Much of the site considered here, on an SCP2 sterol-binding domain-containing protein from Actinomycetes, is helical surface where nonpolar side chains lie beside polar and charged ones. That poses a chemical problem: a binder has to shield the greasy parts from water without stranding their polar neighbors, which need either solvent or a new hydrogen-bonding partner.

The target sequence: MASDTQKPKFGTVEVYELLANILNADPKWRDLAKPISYTMVYAYTAPIDKRFLLKFHQGEVVEVRDLLPGEEATADFVISGAPMVWRDLIQQKLSPTVAMASGKVKIKGSQAALLRHMKRFNYLISQLCSMDLEFS

The starting binder, a nanobody: EVQLQESGGGLVQAGGSLRLSCAASGSTSGIVQHGWYRQAPGKQREVVAVIFSNGLTLYVDSVKGRFTISRDNAKNTVYLQMNSLKPEDTAVYYCNVILDGGFDPEEWGKGTLVTVSS

A model of the two together, with the target as the first chain:
């Protein structure tokens, strides 16, 4: 892989497929996420208009899906934001904690569960930041 | 590096009040969140309340309406006002901070004991 760096395009399911492989191979993530068995949806509003589903079982990502428009999906948490907000998070221009507090990222879920999962969300963003993504 | 010192714990009768303090020292300009956690005997540590650097607060349901988290920026100190205390609030209370960073770096205090007698 001399020029072998994968360069998945921002706002596509390939980013989350690569993320799943990275997380499943990451001992720090496995320890942090050990108690987690739930389904997350990452939603990008217009103009991307995509929802990416990750299903966790005891910290392992066991399913990644590009949800069809209008497809019903049961999720424990839905995290949504504009594409520019997602880009700013991934490029470390916007703190995940600040993004949540300001409402730039909207999260459906209980307030107590939100508090417990902020650390894991921050970790996921840090892994997305470490990827060499194509933004345009 | 941030160092945290809790104070204000003690013994109080059910229905009473206490105010906990968490003084932060060191490199405090990077703090984006303060939090209070508690650990009852034989239980896991659980979040109680957080305050973000912009002043937004969040509480777990069991303390909402009874506990208030607040911040004095001039003193680099965060408070937890605990009213209408119940025996089930008995725990060691820890403060923590989250620092601006990709992995959500955090620092913890050593804890202060709150005992609520019935």
């Amino acid at each position: 892989m001399a020029s072998d760096t994968q360069k998945p395009k921002f706002g596509t399911v390939e980013v989350y497929e690569l993320l799943a492989n990275i997380l499943n191979a990451d001992p720090k993530w496995r320890d942090l996420a050990k108690p987690i068995s739930y389904t997350m949806v990452y939603a990008y509003t217009a103009p991307i208009d995509k929802r990416f589903l990750l299903k966790f079982h005891q910290g392992e990502v066991v399913e990644v899906r590009d949800l069809l428009p209008g497809e019903e999906a049961t999720a424990d948490f839905v995290i949504s934001g504009a594409p520019m907000v997602w880009r700013d998070l991934i490029q470390q221009k916007l703190s995940p904690t600040v993004a949540m507090a300001s409402g730039k990222v909207k999260i459906k879920g209980s307030q107590a569960a939100l508090l417990r999962h902020m650390k894991r969300f921050n970790y996921l963003i840090s892994q997305l930041c470490s990827m060499d993504l194509e933004f345009s | 590096e941030v160092q945290l010192q809790e104070s204000g714990g003690g013994l109080v009768q059910a229905g009473g009040s206490l105010r906990l303090s968490c003084a932060a020292s060191g490199s405090t300009s990077g703090i984006v969140q303060h939090g209070w956690y508690r650990q009852a005997p034989g239980k896991q540590r659980e979040v109680v309340a957080v305050i973000f650097s912009n002043g937004l607060t969040l509480y777990v349901d069991s303390v909402k309406g009874r506990f208030t988290i607040s911040r004095d920026n001039a003193k680099n100190t965060v408070y937890l006002q605990m009213n209408s205390l119940k025996p089930e609030d008995t725990a060691v209370y820890y403060c923590n901070v989250i620092l601006d960073g990709g992995f959500d770096p955090e620092e913890w205090g050593k804890g202060t004991l709150v005992t609520v007698s019935s």

Residues are numbered sequentially along each chain, not by an antibody scheme. Every structure here is a computer model, and every effect on binding is predicted from those models rather than measured. Each variant is compared with its parent, the best design so far, and mutations are always in the nanobody, whose three binding loops are CDR1, CDR2 and CDR3.

## Variant 1: positions 59 and 104

This variant has glutamine in place of Tyr59 in CDR2 and tyrosine in place of Asp104 in CDR3. In the parent, Tyr59 makes a backbone hydrogen bond to target Gln111, and Asp104 hydrogen-bonds to target Asn122.

Predicted binding is reduced. The variant has no reliably modelled position on the target, so its contacts are unknown. A bulky ring may be a poor substitute for the small, charged aspartate, but either mutation could be responsible.

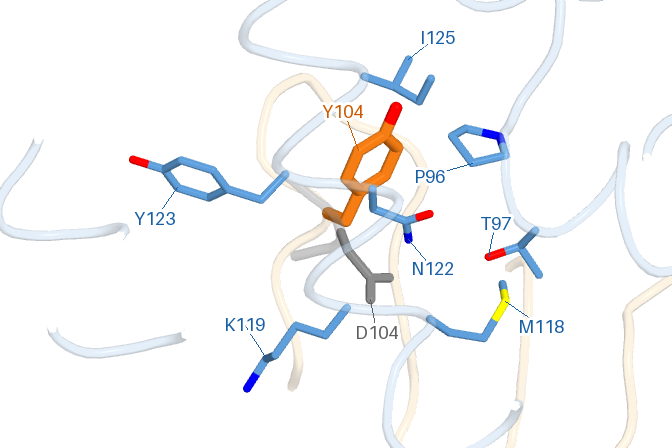
Tyrosine (orange) in place of Asp104 (gray), laid onto the parent's pose, with target residues including Lys119, Asn122 and Tyr123 in blue. In every panel, a dashed line is a polar contact in that particular model; the text counts only contacts that most of the models share.

## Variant 2: positions 102 and 103

CDR3 receives glutamine in place of Gly102 and serine in place of Phe103. The glycine grazes target Asn122, while the phenylalanine rests against target Ser126.

The modelled interaction gets weaker, and no dependable arrangement of the complex emerges. Losing the ring's packing surface could explain this, as could losing glycine's backbone freedom.

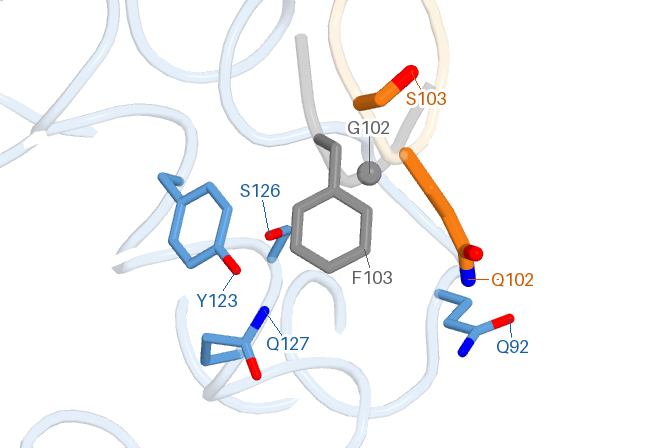
Glutamine in place of Gly102 and serine in place of Phe103, with target Gln92, Tyr123, Ser126 and Gln127.

## Variant 3: positions 52 and 104

Here valine goes in place of Phe52 and tryptophan in place of Asp104. Phe52, in CDR2, lies against target Thr97 and Ala101, and Asp104 has its hydrogen bond to target Asn122.

Computed binding goes down, with the nanobody's placement uncertain. Valine is probably too short to cover the surface that phenylalanine does, and tryptophan cannot accept hydrogen bonds as aspartate can.

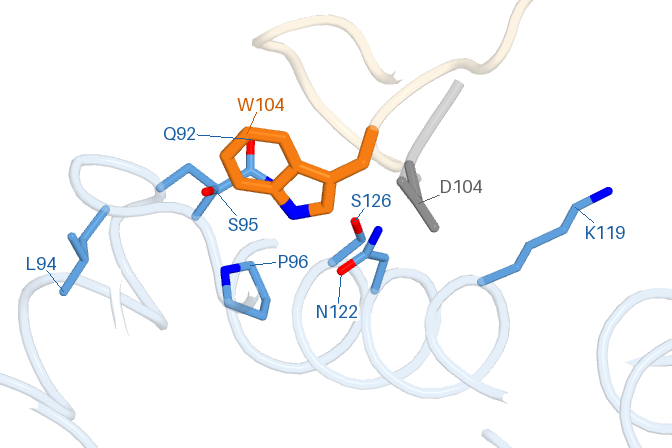
Tryptophan in place of Asp104, with target residues including Ser95, Pro96, Lys119 and Asn122.

## Variant 4: positions 33 and 106

The mutations are serine in place of Gln33 in CDR1 and tyrosine in place of Glu106 in CDR3. Gln33 only brushes target Thr97, whereas Glu106 forms a salt bridge with target Lys119.

The pair is computed to be unfavorable, so the starting design remains the parent. Neutral tyrosine cannot keep a salt bridge, but without a trustworthy model of this complex, that is only a possible cause.

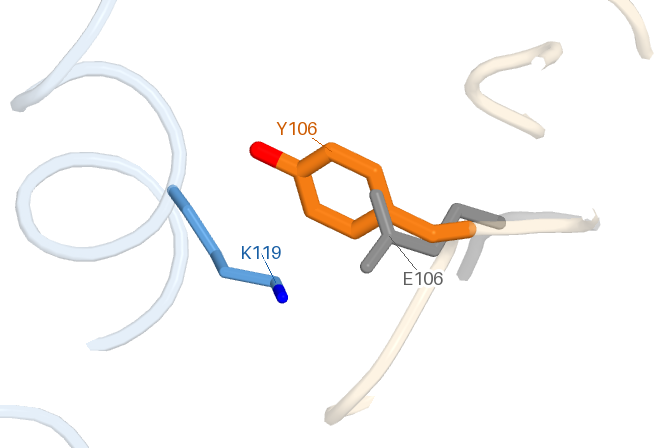
Tyrosine in place of Glu106, laid onto the parent's pose, with target Lys119.

## Variant 5: positions 52 and 100

This variant carries tyrosine in place of Phe52 and asparagine in place of Asp100. Phe52 sits on target Thr97 and Ala101, and Asp100, in CDR3, makes glancing contact with target Ser95.

Predicted binding is improved, and both mutations pass into the new parent. Tyr52 keeps the old ring's contacts and adds target Met100, while the binder's Asn100 just reaches target Val98. Elsewhere, binder Phe103 now packs against target Pro96, and the salt bridge from Glu106 to target Lys119 disappears, so that charge pair seems dispensable here. Tyrosine's longer reach is a plausible source of the gain, though removing a charge from CDR3 may also matter.

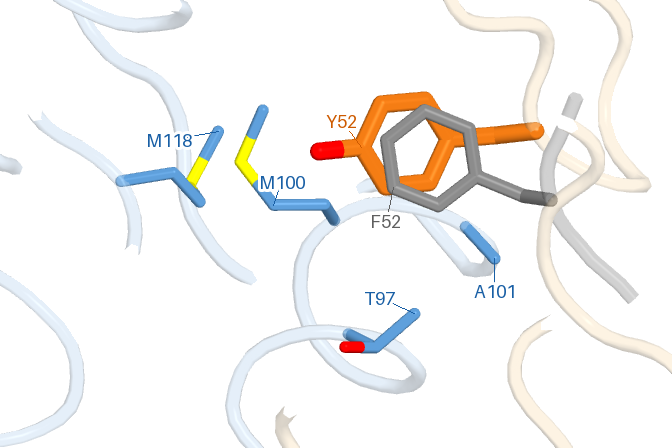
Tyrosine in place of Phe52, with target Thr97, Met100, Ala101 and Met118.

## Variant 6: positions 58 and 101

Next comes serine in place of Leu58, with threonine in place of Gly101. Leu58, in CDR2, nestles against target Gln111 and Leu115. Gly101, in CDR3, lightly touches target Ser95 and Val98.

The modelled interaction gets much weaker, and the nanobody finds no clear seat. Small, polar serine probably leaves target Leu115 less well covered, and threonine may crowd a place where glycine fits.

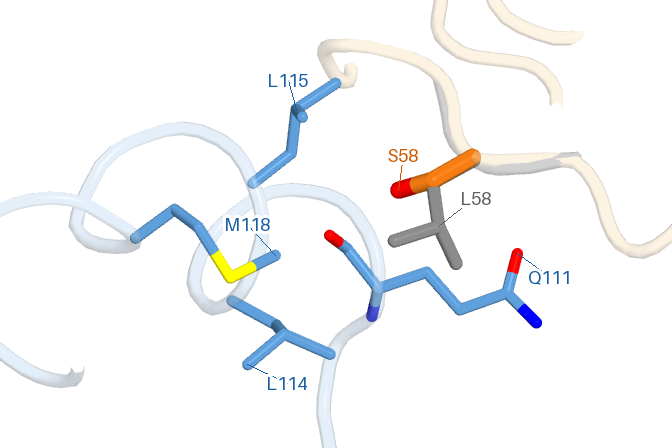
Serine in place of Leu58, laid onto the parent's pose, with target Gln111, Leu114, Leu115 and Met118.

## Variant 7: positions 58 and 59

CDR2 takes isoleucine in place of Leu58 and aspartate in place of Tyr59. Leu58 packs against target Gln111 and Leu115, and in this parent Tyr59 only skims those residues and target Ala112.

These mutations are predicted to destabilize the complex greatly, leaving no reliable contacts to inspect. Isoleucine is as greasy as leucine but branches closer to the backbone, so shape may matter. Equally, the aspartate could be costly, since it brings a charge near nonpolar surface.

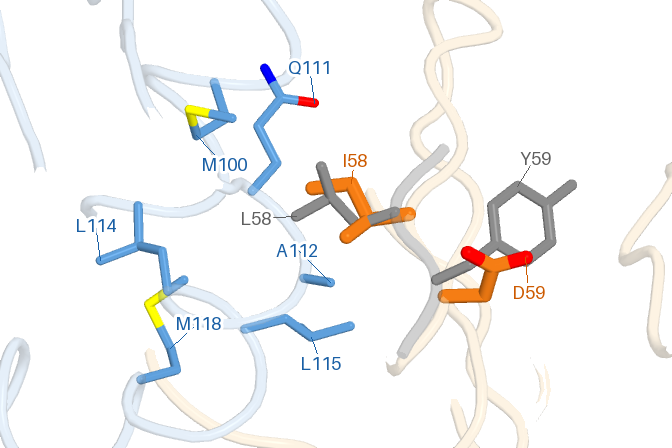
Isoleucine in place of Leu58 and aspartate in place of Tyr59, with target residues including Gln111, Ala112, Leu114 and Leu115.

## Variant 8: positions 58 and 102

Now tyrosine stands in place of Leu58 and aspartate in place of Gly102. The leucine leans on target Gln111 and Leu115, and the glycine grazes target Ser95 and Thr97.

Computed binding goes down sharply, and the geometry of the complex is unresolved. A rigid ring may not fit against the target helix, or aspartate may disturb CDR3.

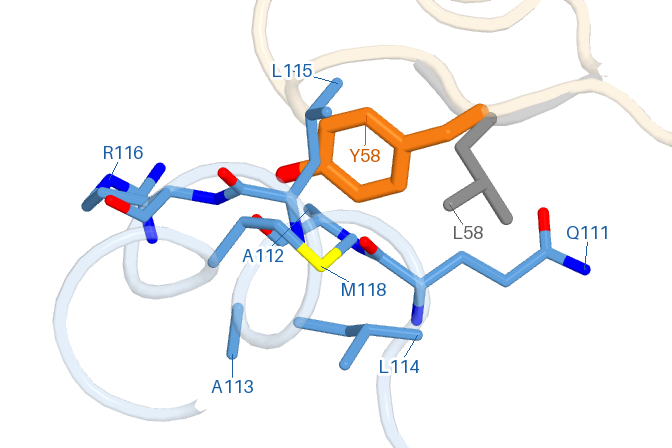
Tyrosine in place of Leu58, laid onto the parent's pose, with target residues including Gln111, Ala112, Leu114 and Leu115.

## Variant 9: positions 58 and 102

The same sites receive glutamate in place of Leu58, beside target Gln111 and Leu115, and glutamate in place of Gly102, near target Ser95 and Thr97.

The combination is computed to be strongly unfavorable. No convincing bound arrangement appears, but pressing a carboxylate against the target's leucine would be expected to strip away its water with little in return. The second glutamate may add a cost of its own.

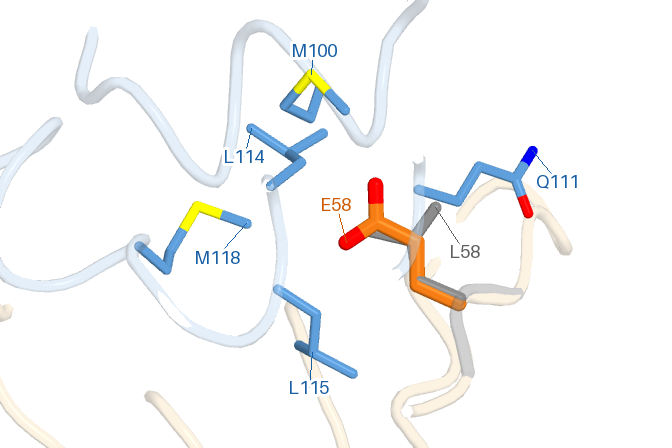
Glutamate in place of Leu58, laid onto the parent's pose, with target Met100, Gln111, Leu114, Leu115 and Met118.

## Variant 10: positions 52 and 100

This variant puts phenylalanine back in place of Tyr52 and proline in place of Asn100. Tyr52 covers target Thr97, Met100 and Ala101, while the asparagine has marginal contact with target Val98.

Predicted binding is greatly reduced, and the nanobody cannot be placed with confidence. That fits a useful role for the tyrosine hydroxyl. However, the starting design also has phenylalanine here, so proline's constraint on CDR3 could account for much of the loss.

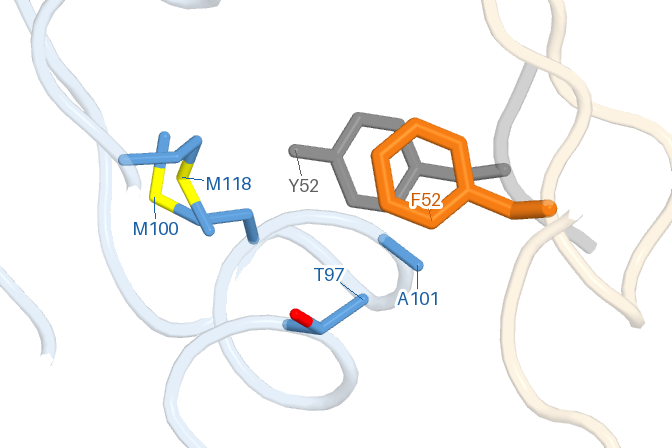
Phenylalanine in place of Tyr52, with target Thr97, Met100, Ala101 and Met118.

## Variant 11: positions 58 and 101

Both newcomers are hydrophobic: phenylalanine in place of Leu58 and leucine in place of Gly101. In the parent, Leu58 meets target Gln111 and Leu115, and Gly101 brushes target Ser95 and Val98.

The modelled interaction gets far weaker, with no well-defined complex. Greasiness alone is apparently not enough. Both aromatic substitutions at position 58 fare badly, but each comes with the loss of a CDR3 glycine, so the cause stays ambiguous.

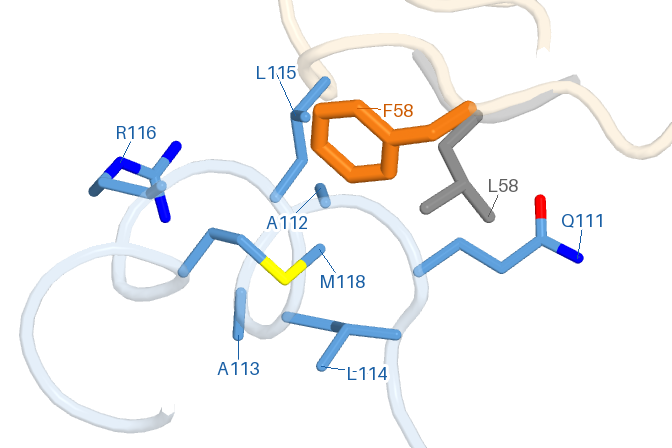
Phenylalanine in place of Leu58, laid onto the parent's pose, with target residues including Gln111, Leu114, Leu115 and Met118.

## Variant 12: positions 57 and 58

CDR2 gets isoleucine in place of Thr57 and methionine in place of Leu58. Thr57 hardly reaches target Gln111, while Leu58 rests on target Gln111 and Leu115.

Computed binding goes up, and this variant becomes the parent. Met58 retains leucine's partners and also reaches target Leu114, while Ile57 stays at the fringe of target Gln111. Methionine is nonpolar, unbranched and flexible, which may let it follow the helix surface more closely than the other side chains tried. The contacts point toward Met58, though a contribution from Ile57 cannot be excluded.

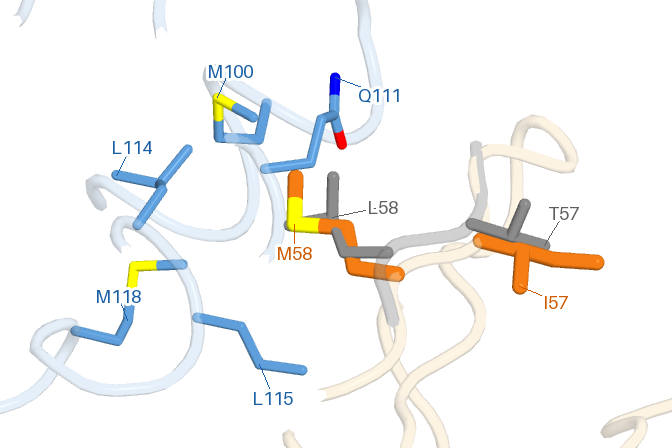
Methionine in place of Leu58 and isoleucine in place of Thr57, with target Met100, Gln111, Leu114, Leu115 and Met118.

## Variant 13: positions 50 and 59

Also in CDR2, asparagine goes in place of Val50 and phenylalanine in place of Tyr59. Val50 presses against target Leu115, and Tyr59 faintly touches target Ala112 and Leu115.

The pair is predicted to destabilize the complex severely. Asn50 still lies against target Leu115 and Phe59 keeps the same light contacts, but Met58 loses its packing with target Gln111. The likeliest problem is a polar amide against a leucine that offers it no hydrogen bond. A contact can persist even when its chemistry no longer matches.

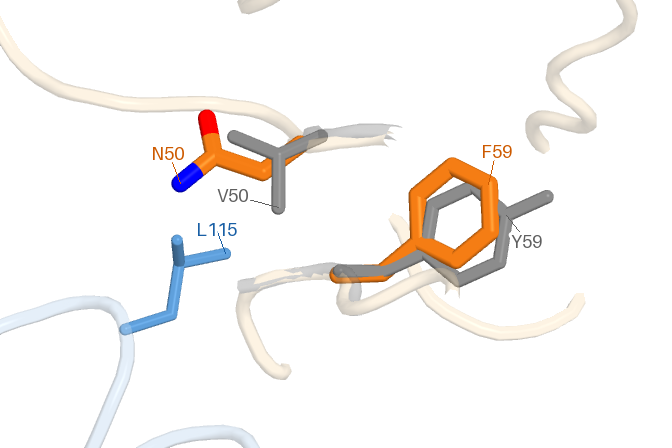
Asparagine in place of Val50 and phenylalanine in place of Tyr59, with target Leu115.

## Variant 14: positions 34 and 103

This variant has valine in place of His34 and proline in place of Phe103. His34, in CDR1, has no consistent contact with the target, and Phe103 packs against target Gln92 in this parent.

Predicted binding is essentially unchanged, and the parent is kept. Neither new residue holds a steady contact with the target, which suggests that the ring at position 103 contributes little at this stage.

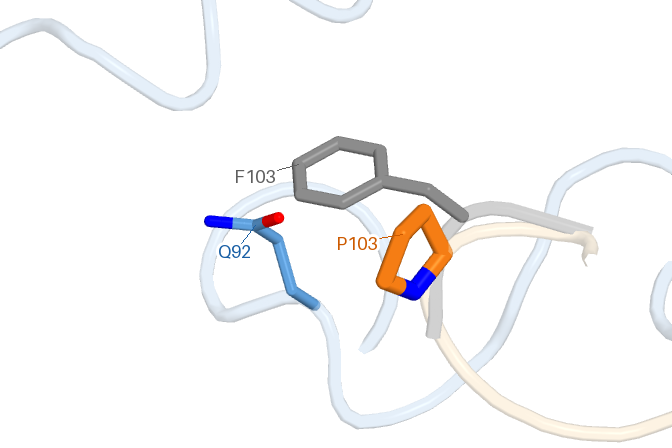
Proline in place of Phe103, with target Gln92.

## Variant 15: positions 102 and 103

CDR3 takes proline in place of Gly102 and lysine in place of Phe103. The glycine skims target Ser95, and the phenylalanine lies against target Gln92.

The modelled interaction gets stronger, and both mutations are kept. Pro102 only grazes target Gln92 and Ser95, and Lys103 just reaches target Gln92, so the contacts do not explain the gain. Proline may steady the loop in a useful shape, and lysine may suit a watery edge better than phenylalanine.

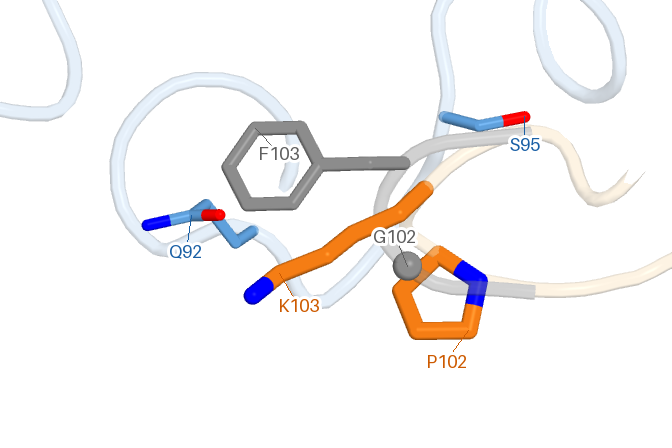
Lysine in place of Phe103 and proline in place of Gly102, with target Gln92 and Ser95.

## What the target wants

Variant 15 is the best design overall, with predicted binding greatly improved over the start. It carries Tyr52 and Asn100 from variant 5, Ile57 and Met58 from variant 12, and its own Pro102 and Lys103.

Its sequence: EVQLQESGGGLVQAGGSLRLSCAASGSTSGIVQHGWYRQAPGKQREVVAVIYSNGLIMYVDSVKGRFTISRDNAKNTVYLQMNSLKPEDTAVYYCNVILNGPKDPEEWGKGTLVTVSS

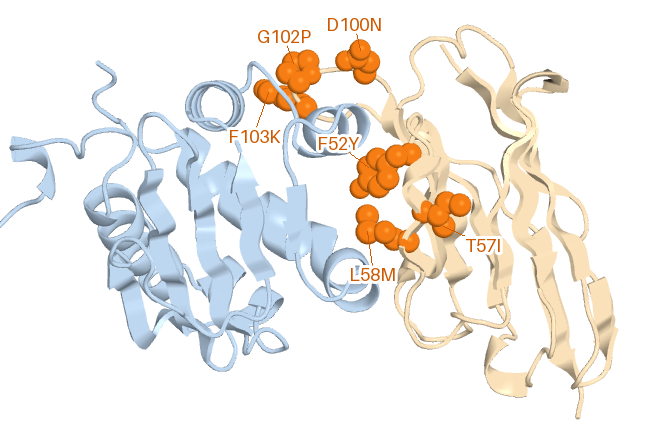
The whole final complex, with the target in pale blue, the binder in pale orange and the side chains that differ from the start as orange spheres.

This interface is modelled with confidence. Around target Leu114 and Leu115, the predictions favor nonpolar, non-aromatic side chains. Binder Val50 and the framework residues Val47 and Val60 gather on target Leu115, Met58 lies against target Gln111 and Leu114, and framework Asp61 rests on target Ala112.

Over target Thr97, Met100 and Ala101, they favor an aromatic ring at binder position 52, with tyrosine in the best designs. Beside it, Asn54 supplies a small polar side chain that hydrogen-bonds to the backbone of target Met100 and Ala101. Binder Gln33 and Ile98 add packing on target Thr97, and Val32 meets target Val98.

At target Ser95 and Thr97, the favored design offers compact hydrogen-bonding partners from CDR3. Binder Asp104 bonds to both, and Gly101 makes a backbone hydrogen bond to target Ser95. Positions 102 and 103 do well as proline and lysine despite little direct contact.

Because mutations come in pairs, the cautions are inferences. The predictions argue against polar or charged side chains facing target Leu115 from binder positions 50 and 58, and against rings or branching next to the backbone at 58. They also disfavor shrinking the side chain at 52, proline at 100, and added bulk at the binder's Gly101 or Asp104.